Reshaping a minibinder for a bacterial NifU domain

The surface this binder covers is mostly helical, with exposed methionines and valines among charged side chains. It belongs to a bacterial NIF system FeS cluster assembly NifU C-terminal domain-containing protein, and the binder is a 66-residue chain with three helices.

Target sequence: MPEKVEAGLGREKVEAALDKVRPALQADGGDVELVDVKDGVVTVRLTGACGGCPMSTMTLRMGVERVLRQELPEVKKLVAV

Starting binder: PSPSMADLKLLLAISRKFRRAMRRKDVRAMEFYRQRHKAMFQDSDNARELGRAMDRNIRRVKRELQ

The two are predicted to dock like this:
């Protein structure tokens, strides 16, 4: 008896999508780590060259969110911790 | 590259240029890149938050130049 008609947004799918952005982040001196996926909200930790520069962190967060939402329509929001 | 990846690279470039303009206290350039951000990136809380941060920095630099 299928309790899920279609697999929802899982960590595996999100991690695969994040792998697509990592080269661009790493070229800019940053990186991203998946923390949690819940109810369409993806929580990440941005690492690397984001240290001490809030605008860089905001830029990376926005850029990663944009890619995730295009790749995974189920993503509603990206939050950075 | 996909359209979203191209957008990511453009966003990173705009951010670098805005920050360079900010270090130079070049308000005209800061305003230019703020408008580029607005034209290209809409429809999310994160995009609006970044835009507000750009606006705050523009006001600060204008104040410093008084």
């Amino acid at each position: 008896m299928p309790e899920k008609v279609e697999a929802g947004l899982g960590r595996e799918k999100v991690e695969a999508a994040l792998d697509k952005v990592r080269p661009a982040l790493q070229a800019d001196g940053g990186d991203v780590e998946l923390v949690d996926v819940k109810d369409g909200v993806v929580t990440v930790r941005l690492t690397g060259a984001c240290g001490g520069c809030p605008m860089s962190t905001m830029t990376l967060r926005m850029g990663v969110e944009r890619v995730l939402r295009q790749e995974l329509p189920e993503v509603k929001k990206l939050v950075a911790v | 590259p996909s359209p979203s990846m191209a957008d990511l690279k453009l966003l990173l470039a705009i951010s670098r240029k805005f920050r360079r303009a900010m270090r130079r206290k070049d308000v005209r350039a800061m305003e230019f890149y703020r408008q580029r951000h607005k034209a290209m990136f809409q429809d999310s809380d994160n995009a609006r938050e970044l835009g507000r941060a750009m606006d705050r920095n523009i006001r600060r630099v204008k104040r410093e130049l008084q």

Every structure here is predicted, and every binding outcome is inferred from those structures rather than measured. Each round makes its swaps in the best design so far, initially the starting binder. Residues belong to the binder unless marked as the target's.

1. Would you expect p.Ser4His + p.Ser15Tyr to destabilise the complex? No, predicted stability stays about the same. His4 keeps a hydrogen bond to target Gln70 and reaches target Glu71, but loses serine's backbone hydrogen bond. Tyr15 trades a hydrogen bond with target Thr59 for bonding to target Ser56 and contact with target Met55. Gains and losses may cancel, and neither swap is kept.

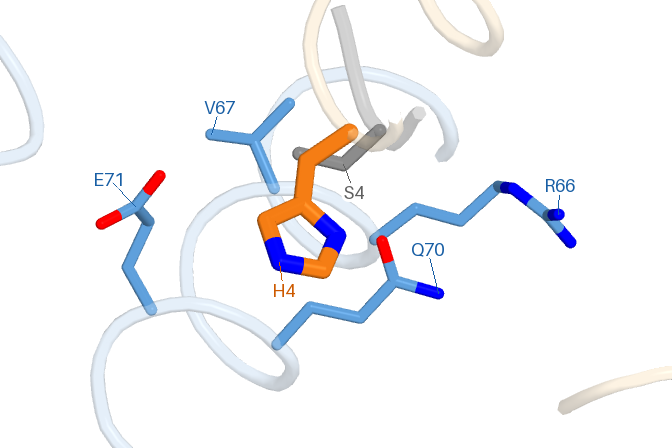
The p.Ser4His swap beside target Arg66, Val67, Gln70 and Glu71, with the old side chain gray, the new one orange and target residues blue. These views use one predicted model apiece and draw its polar contacts as dashes; the text counts only contacts that most of the models share.

2. If p.Met22Ala + p.Asn57Glu went into the binder, would the complex be more or less stable? About equally stable, in the model. Both original residues only graze target Met55. Ala22 gives up that touch while Glu57 settles against the methionine, apparently an even exchange, so the starting binder stays.

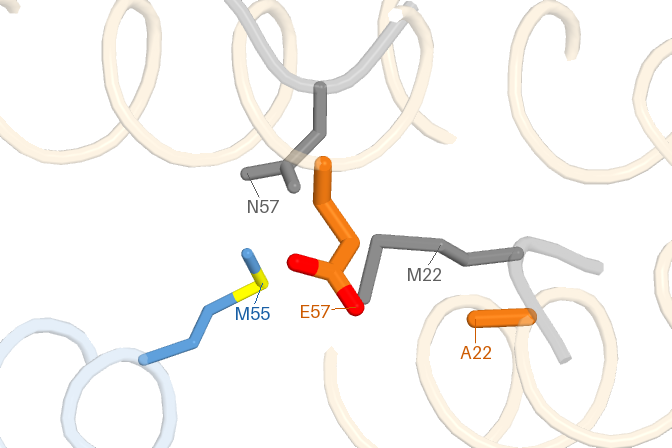
The p.Met22Ala + p.Asn57Glu swaps around target Met55.

3. Is the p.Leu8Phe + p.Leu50Glu variant a weaker or stronger partner? Weaker, the prediction says. Leu8 rests against target Val21, Gly63 and Val67, and phenylalanine extends to further nonpolar neighbours. Glu50 still meets target Met58 and Thr59, even hydrogen bonding to the latter. Burying its charge may be costly, or the ring may crowd its site. Both swaps are dropped.

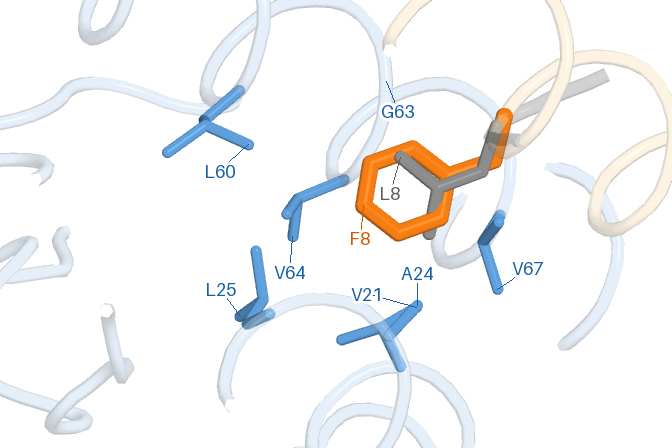
The p.Leu8Phe swap among target Val21, Ala24, Leu25, Gly63, Val64 and Val67.

4. With p.Arg16His + p.Ala47Tyr, does the binder become less sticky toward the target? Yes, it is predicted to be far less sticky. The variant cannot be placed reliably, so only the old contacts offer clues. Arg16 forms a salt bridge with target Asp28, which the shorter, mostly neutral histidine would struggle to keep. Ala47 sits against target Met62, where tyrosine may not fit.

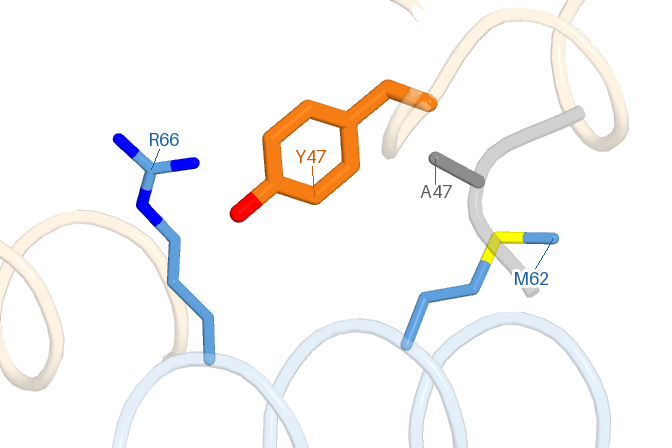
The p.Ala47Tyr swap near target Met62 and Arg66.

5. What's the likely effect of p.Leu8Met? No real change in computed binding. Methionine keeps leucine's contacts and adds target Ala24 and Leu25. This patch seems to accept either nonpolar chain, and touching more residues brings no advantage by itself, so Leu8 stays.

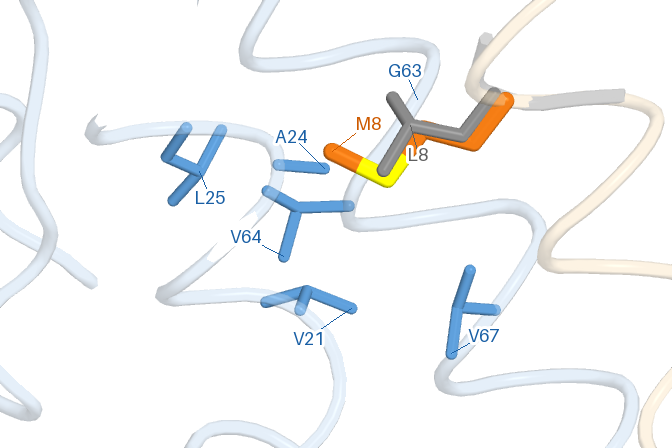
The p.Leu8Met swap among target Val21, Ala24, Leu25, Gly63 and Val67.

6. After p.Ala39Arg, how well does this binder bind? About as well as before, by prediction. Neither side chain at this second-helix position makes lasting contact with the target, so the added charge presumably has no partner there.

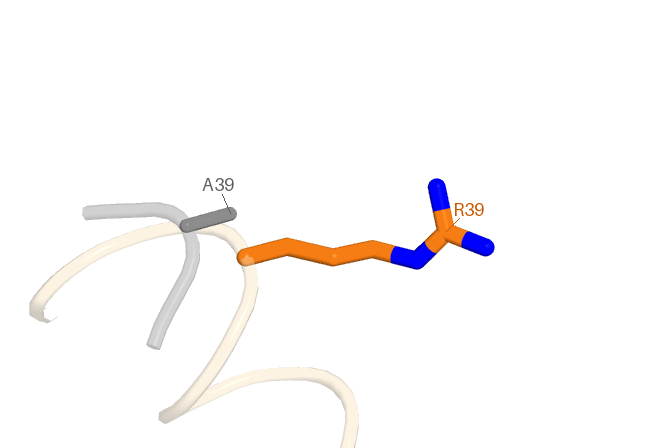
The p.Ala39Arg swap, with no target residue close enough to draw.

7. Would you expect p.Arg19Ala + p.Glu49Phe to destabilise the complex? Yes, it is predicted to be destabilised, and its arrangement becomes uncertain. Arg19 only brushes target Cys53 and Ser56, whereas Glu49 lies against target Met58 and forms a salt bridge with target Arg61. Phenylalanine cannot supply that charge, a plausible cause, although the loss of Arg19 may also matter.

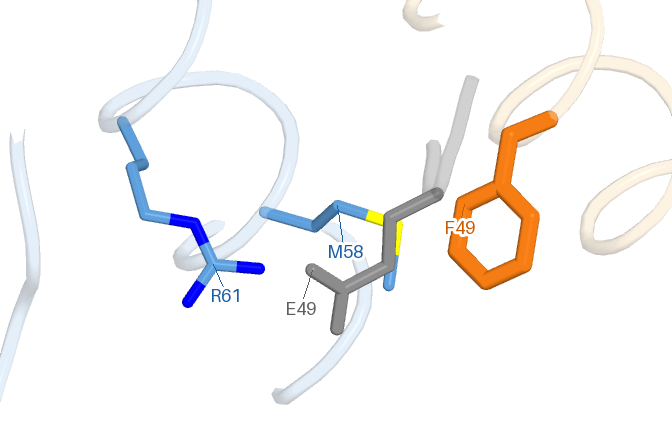
The p.Glu49Phe swap beside target Met58 and Arg61.

8. If p.Met40Gly went in, would the complex be more or less stable? About equally stable, as modelled. Met40 only skims target Arg66, so glycine has little contact to lose. Elsewhere, Leu8 picks up target Leu25. The swap is not retained.

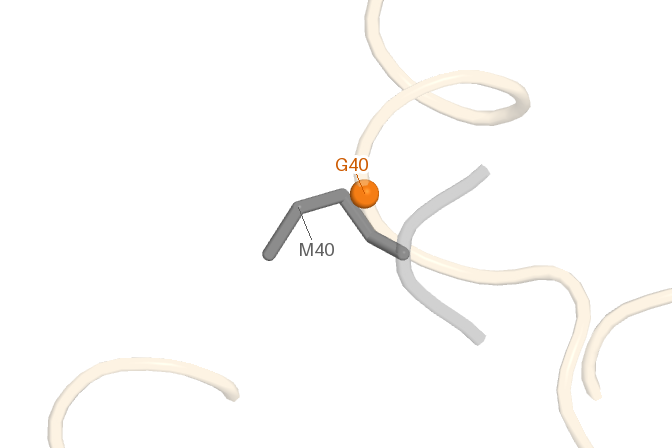
The p.Met40Gly swap, with no target residue within drawing range.

9. Is the p.Phe18Tyr variant a weaker or stronger partner? Neither, according to the prediction. Both aromatic rings lean on target Met55, and Leu50 now touches it too. The added hydroxyl finds no hydrogen bond on the target, which may be why nothing is gained.

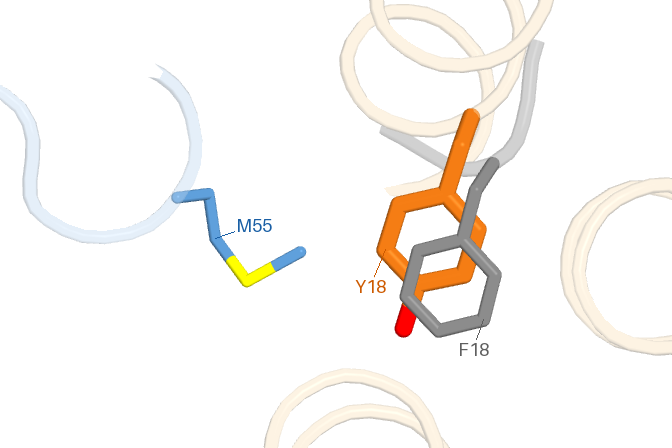
The p.Phe18Tyr swap beside target Met55.

10. With p.Asp7Ile + p.Phe18Ile, does the binder become less sticky? Yes, less sticky in the model. Ile7 touches target Arg66 but loses aspartate's salt bridge, while Ile18 meets target Met55 without an aromatic face. Among other shifts, Ser15 loses its hold on target Thr59, and Leu12 gains target Leu25 and Leu60. The missing charge pair or the missing ring could account for the decline.

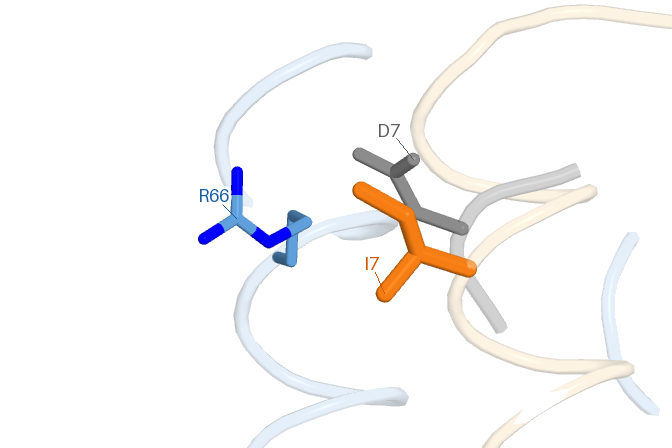
The p.Asp7Ile swap beside target Arg66.

11. What's the likely effect of p.Asn57Phe? Predicted binding hardly changes. Phenylalanine turns a glancing touch on target Met55 into real packing, as glutamate does in round 2. A ring suits methionine chemically, but this position seems to contribute little, and Asn57 stays.

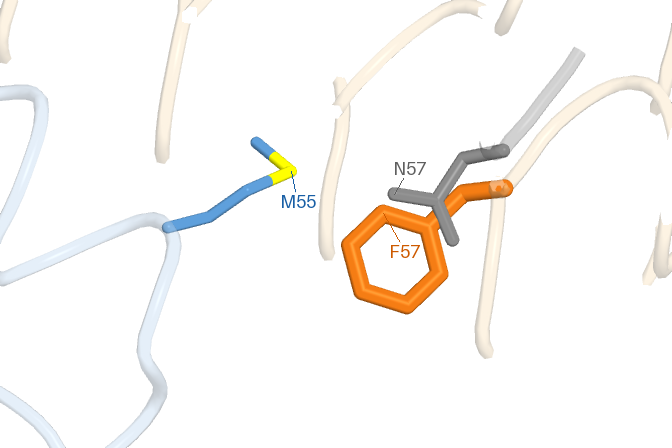
The p.Asn57Phe swap next to target Met55.

12. After p.Leu12Val + p.Leu50Tyr, how well does this binder bind? Less well, the model suggests, and it offers no dependable geometry. Leu12 originally lies against target Asp28, and Leu50 against target Met58 and Thr59. Valine is shorter and less suited to helices, while tyrosine may be too bulky. As in round 3, replacing Leu50 accompanies a loss, but a second swap clouds the cause.

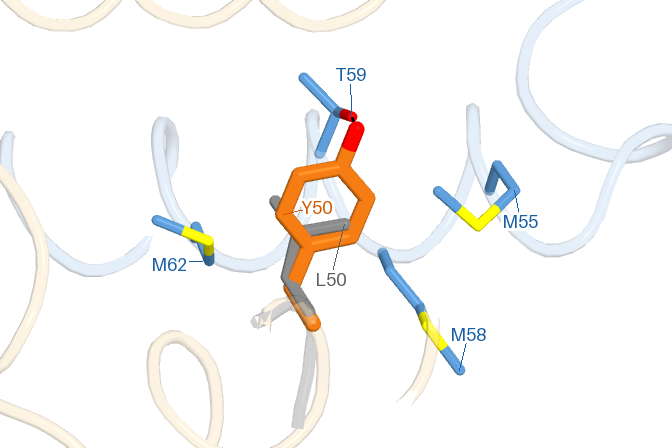
The p.Leu50Tyr swap among target Met55, Met58, Thr59 and Met62.

13. Would you expect p.Pro3Ser + p.Ser4Ala to destabilise the complex? No, computed stability is much the same. Position 3 hardly reaches target Gln70 either way. Ala4 loses the side-chain hydrogen bond to that glutamine but keeps the backbone one and adds contact with target Arg66. The hydroxyl of Ser4 looks dispensable, though this pair is not kept.

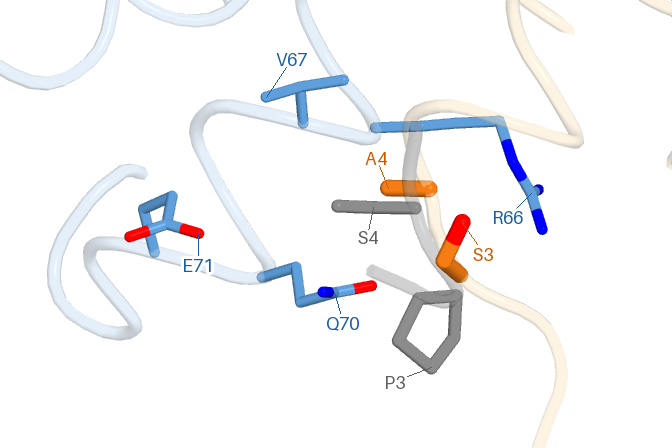
The p.Pro3Ser + p.Ser4Ala swaps near target Arg66, Val67, Gln70 and Glu71.

14. If p.Met40Asp went in, would the complex be more or less stable? About equally stable, by prediction. Aspartate could in principle pair with target Arg66, but like methionine it only grazes it, forming no salt bridge. The starting binder is still the best design so far.

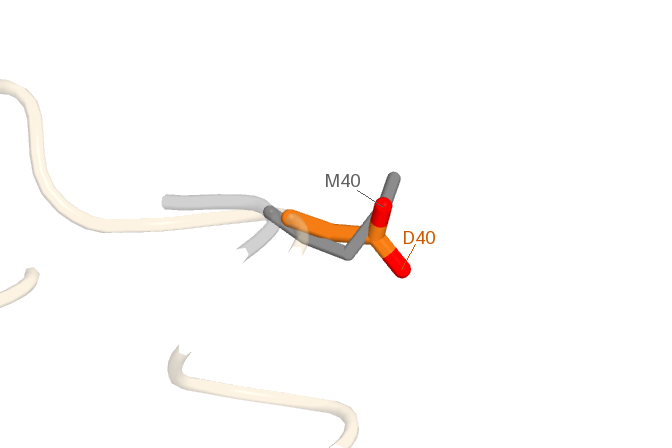
The p.Met40Asp swap, with no target residue near enough to show.

15. Is the p.Ser15Met variant a weaker or stronger partner? Stronger, the model indicates. Serine hydrogen bonds to target Thr59. Methionine gives up that bond but stays against the threonine and extends to target Met55, so flexible nonpolar packing appears to be worth more here. Tyrosine also reaches that methionine in round 1, with no gain alongside its companion swap, so shape may matter too. Met15 is carried forward.

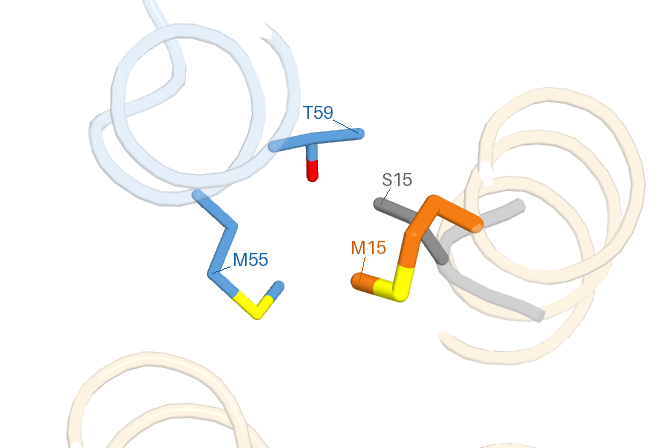
The p.Ser15Met swap beside target Met55 and Thr59.

16. With p.Met22Val + p.Ala47Leu, does the binder become less sticky? Yes, far less sticky by prediction, with no trustworthy placement on the target. Met22 only brushes target Met55, whereas Ala47 sits directly against target Met62. Enlarging Ala47 accompanies a large loss here and in round 4, suggesting a tight space, though neither round tests it alone. Both swaps are dropped.

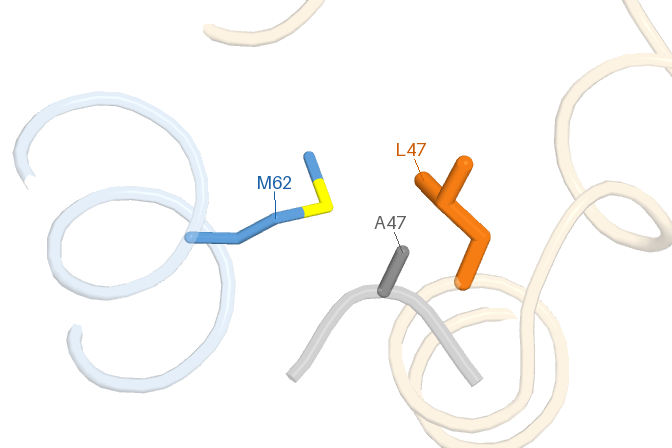
The p.Ala47Leu swap beside target Met62.

17. What's the likely effect of p.Ser4Ala + p.Lys9His? A gain in predicted binding. Ala4 loses the hydroxyl's hydrogen bond but keeps contact with target Val67 and the backbone bond to target Gln70. His9 rests against target Ala24, which lysine scarcely reaches. Round 13 hints that alanine is simply tolerated and the ring's packing may help, but neither swap is isolated. Both join Met15 in the best design so far.

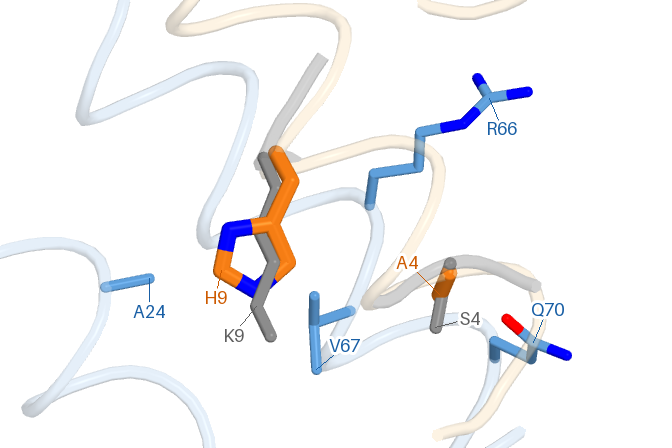
The p.Ser4Ala + p.Lys9His swaps near target Ala24, Arg66, Val67 and Gln70.

18. After p.Pro3Leu + p.Glu49Ser, how well does this binder bind? It is expected to bind about as well as before. Position 3 remains marginal. Ser49 loses the salt bridge to target Arg61 and most contact with target Met58. That bridge therefore looks dispensable, so the loss in round 7 may instead reflect phenylalanine's bulk or the removal of Arg19. Neither swap is kept.

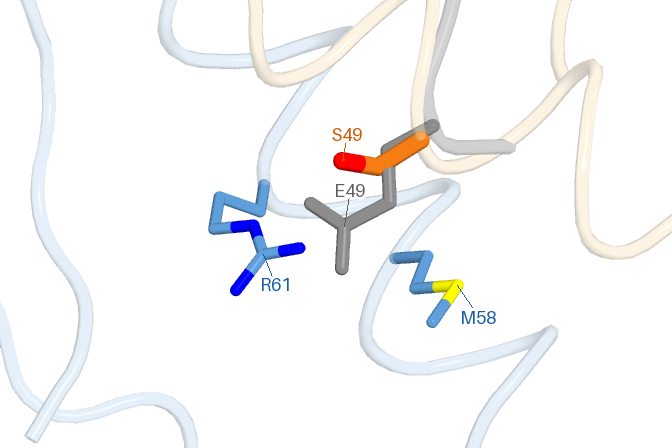
The p.Glu49Ser swap beside target Met58 and Arg61.

The best design overall carries p.Ser4Ala + p.Lys9His + p.Ser15Met. Its predicted binding is far better than the starting binder's, and its interface is modelled with confidence.

Final binder: PSPAMADLHLLLAIMRKFRRAMRRKDVRAMEFYRQRHKAMFQDSDNARELGRAMDRNIRRVKRELQ

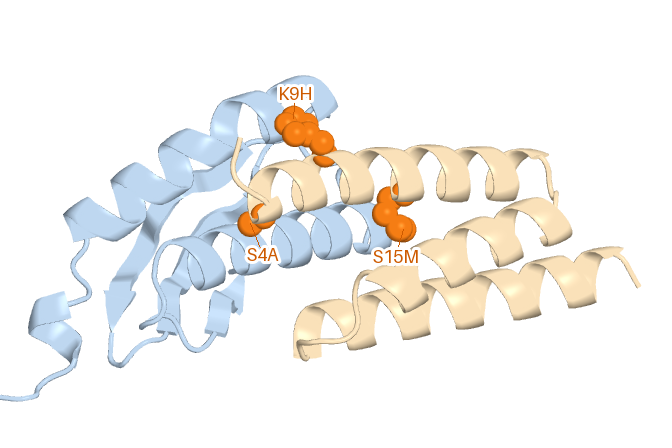
The whole final complex, with the target pale blue, the binder pale orange and the side chains that differ from the start as orange spheres.

What does this target want? The predictions favor a nonpolar stripe along the first helix: Met5 and Leu8 against target Val21 and Val67, Leu11 against target Thr59 and Met62, and Met15 and Phe18 against target Met55. Methionine at 15 has the clearest support, while position 8 also accepts methionine and position 18 tyrosine. Small Ala4 together with His9, beside target Ala24, is also favored.

Around that stripe, Asp7 and Arg16 pair with target Arg66 and Asp28 respectively. On the third helix, Asn46, never varied, hydrogen bonds to target Arg61 and Glu65, while Ala47 and Leu50 cover target methionines. On the evidence of paired swaps, the predictions favor keeping the charges at 7 and 16 and avoiding a charge or large ring at 50, phenylalanine at 49 and, above all, bulk at 47. The swaps tried at 3, 39, 40 and 57 offer little.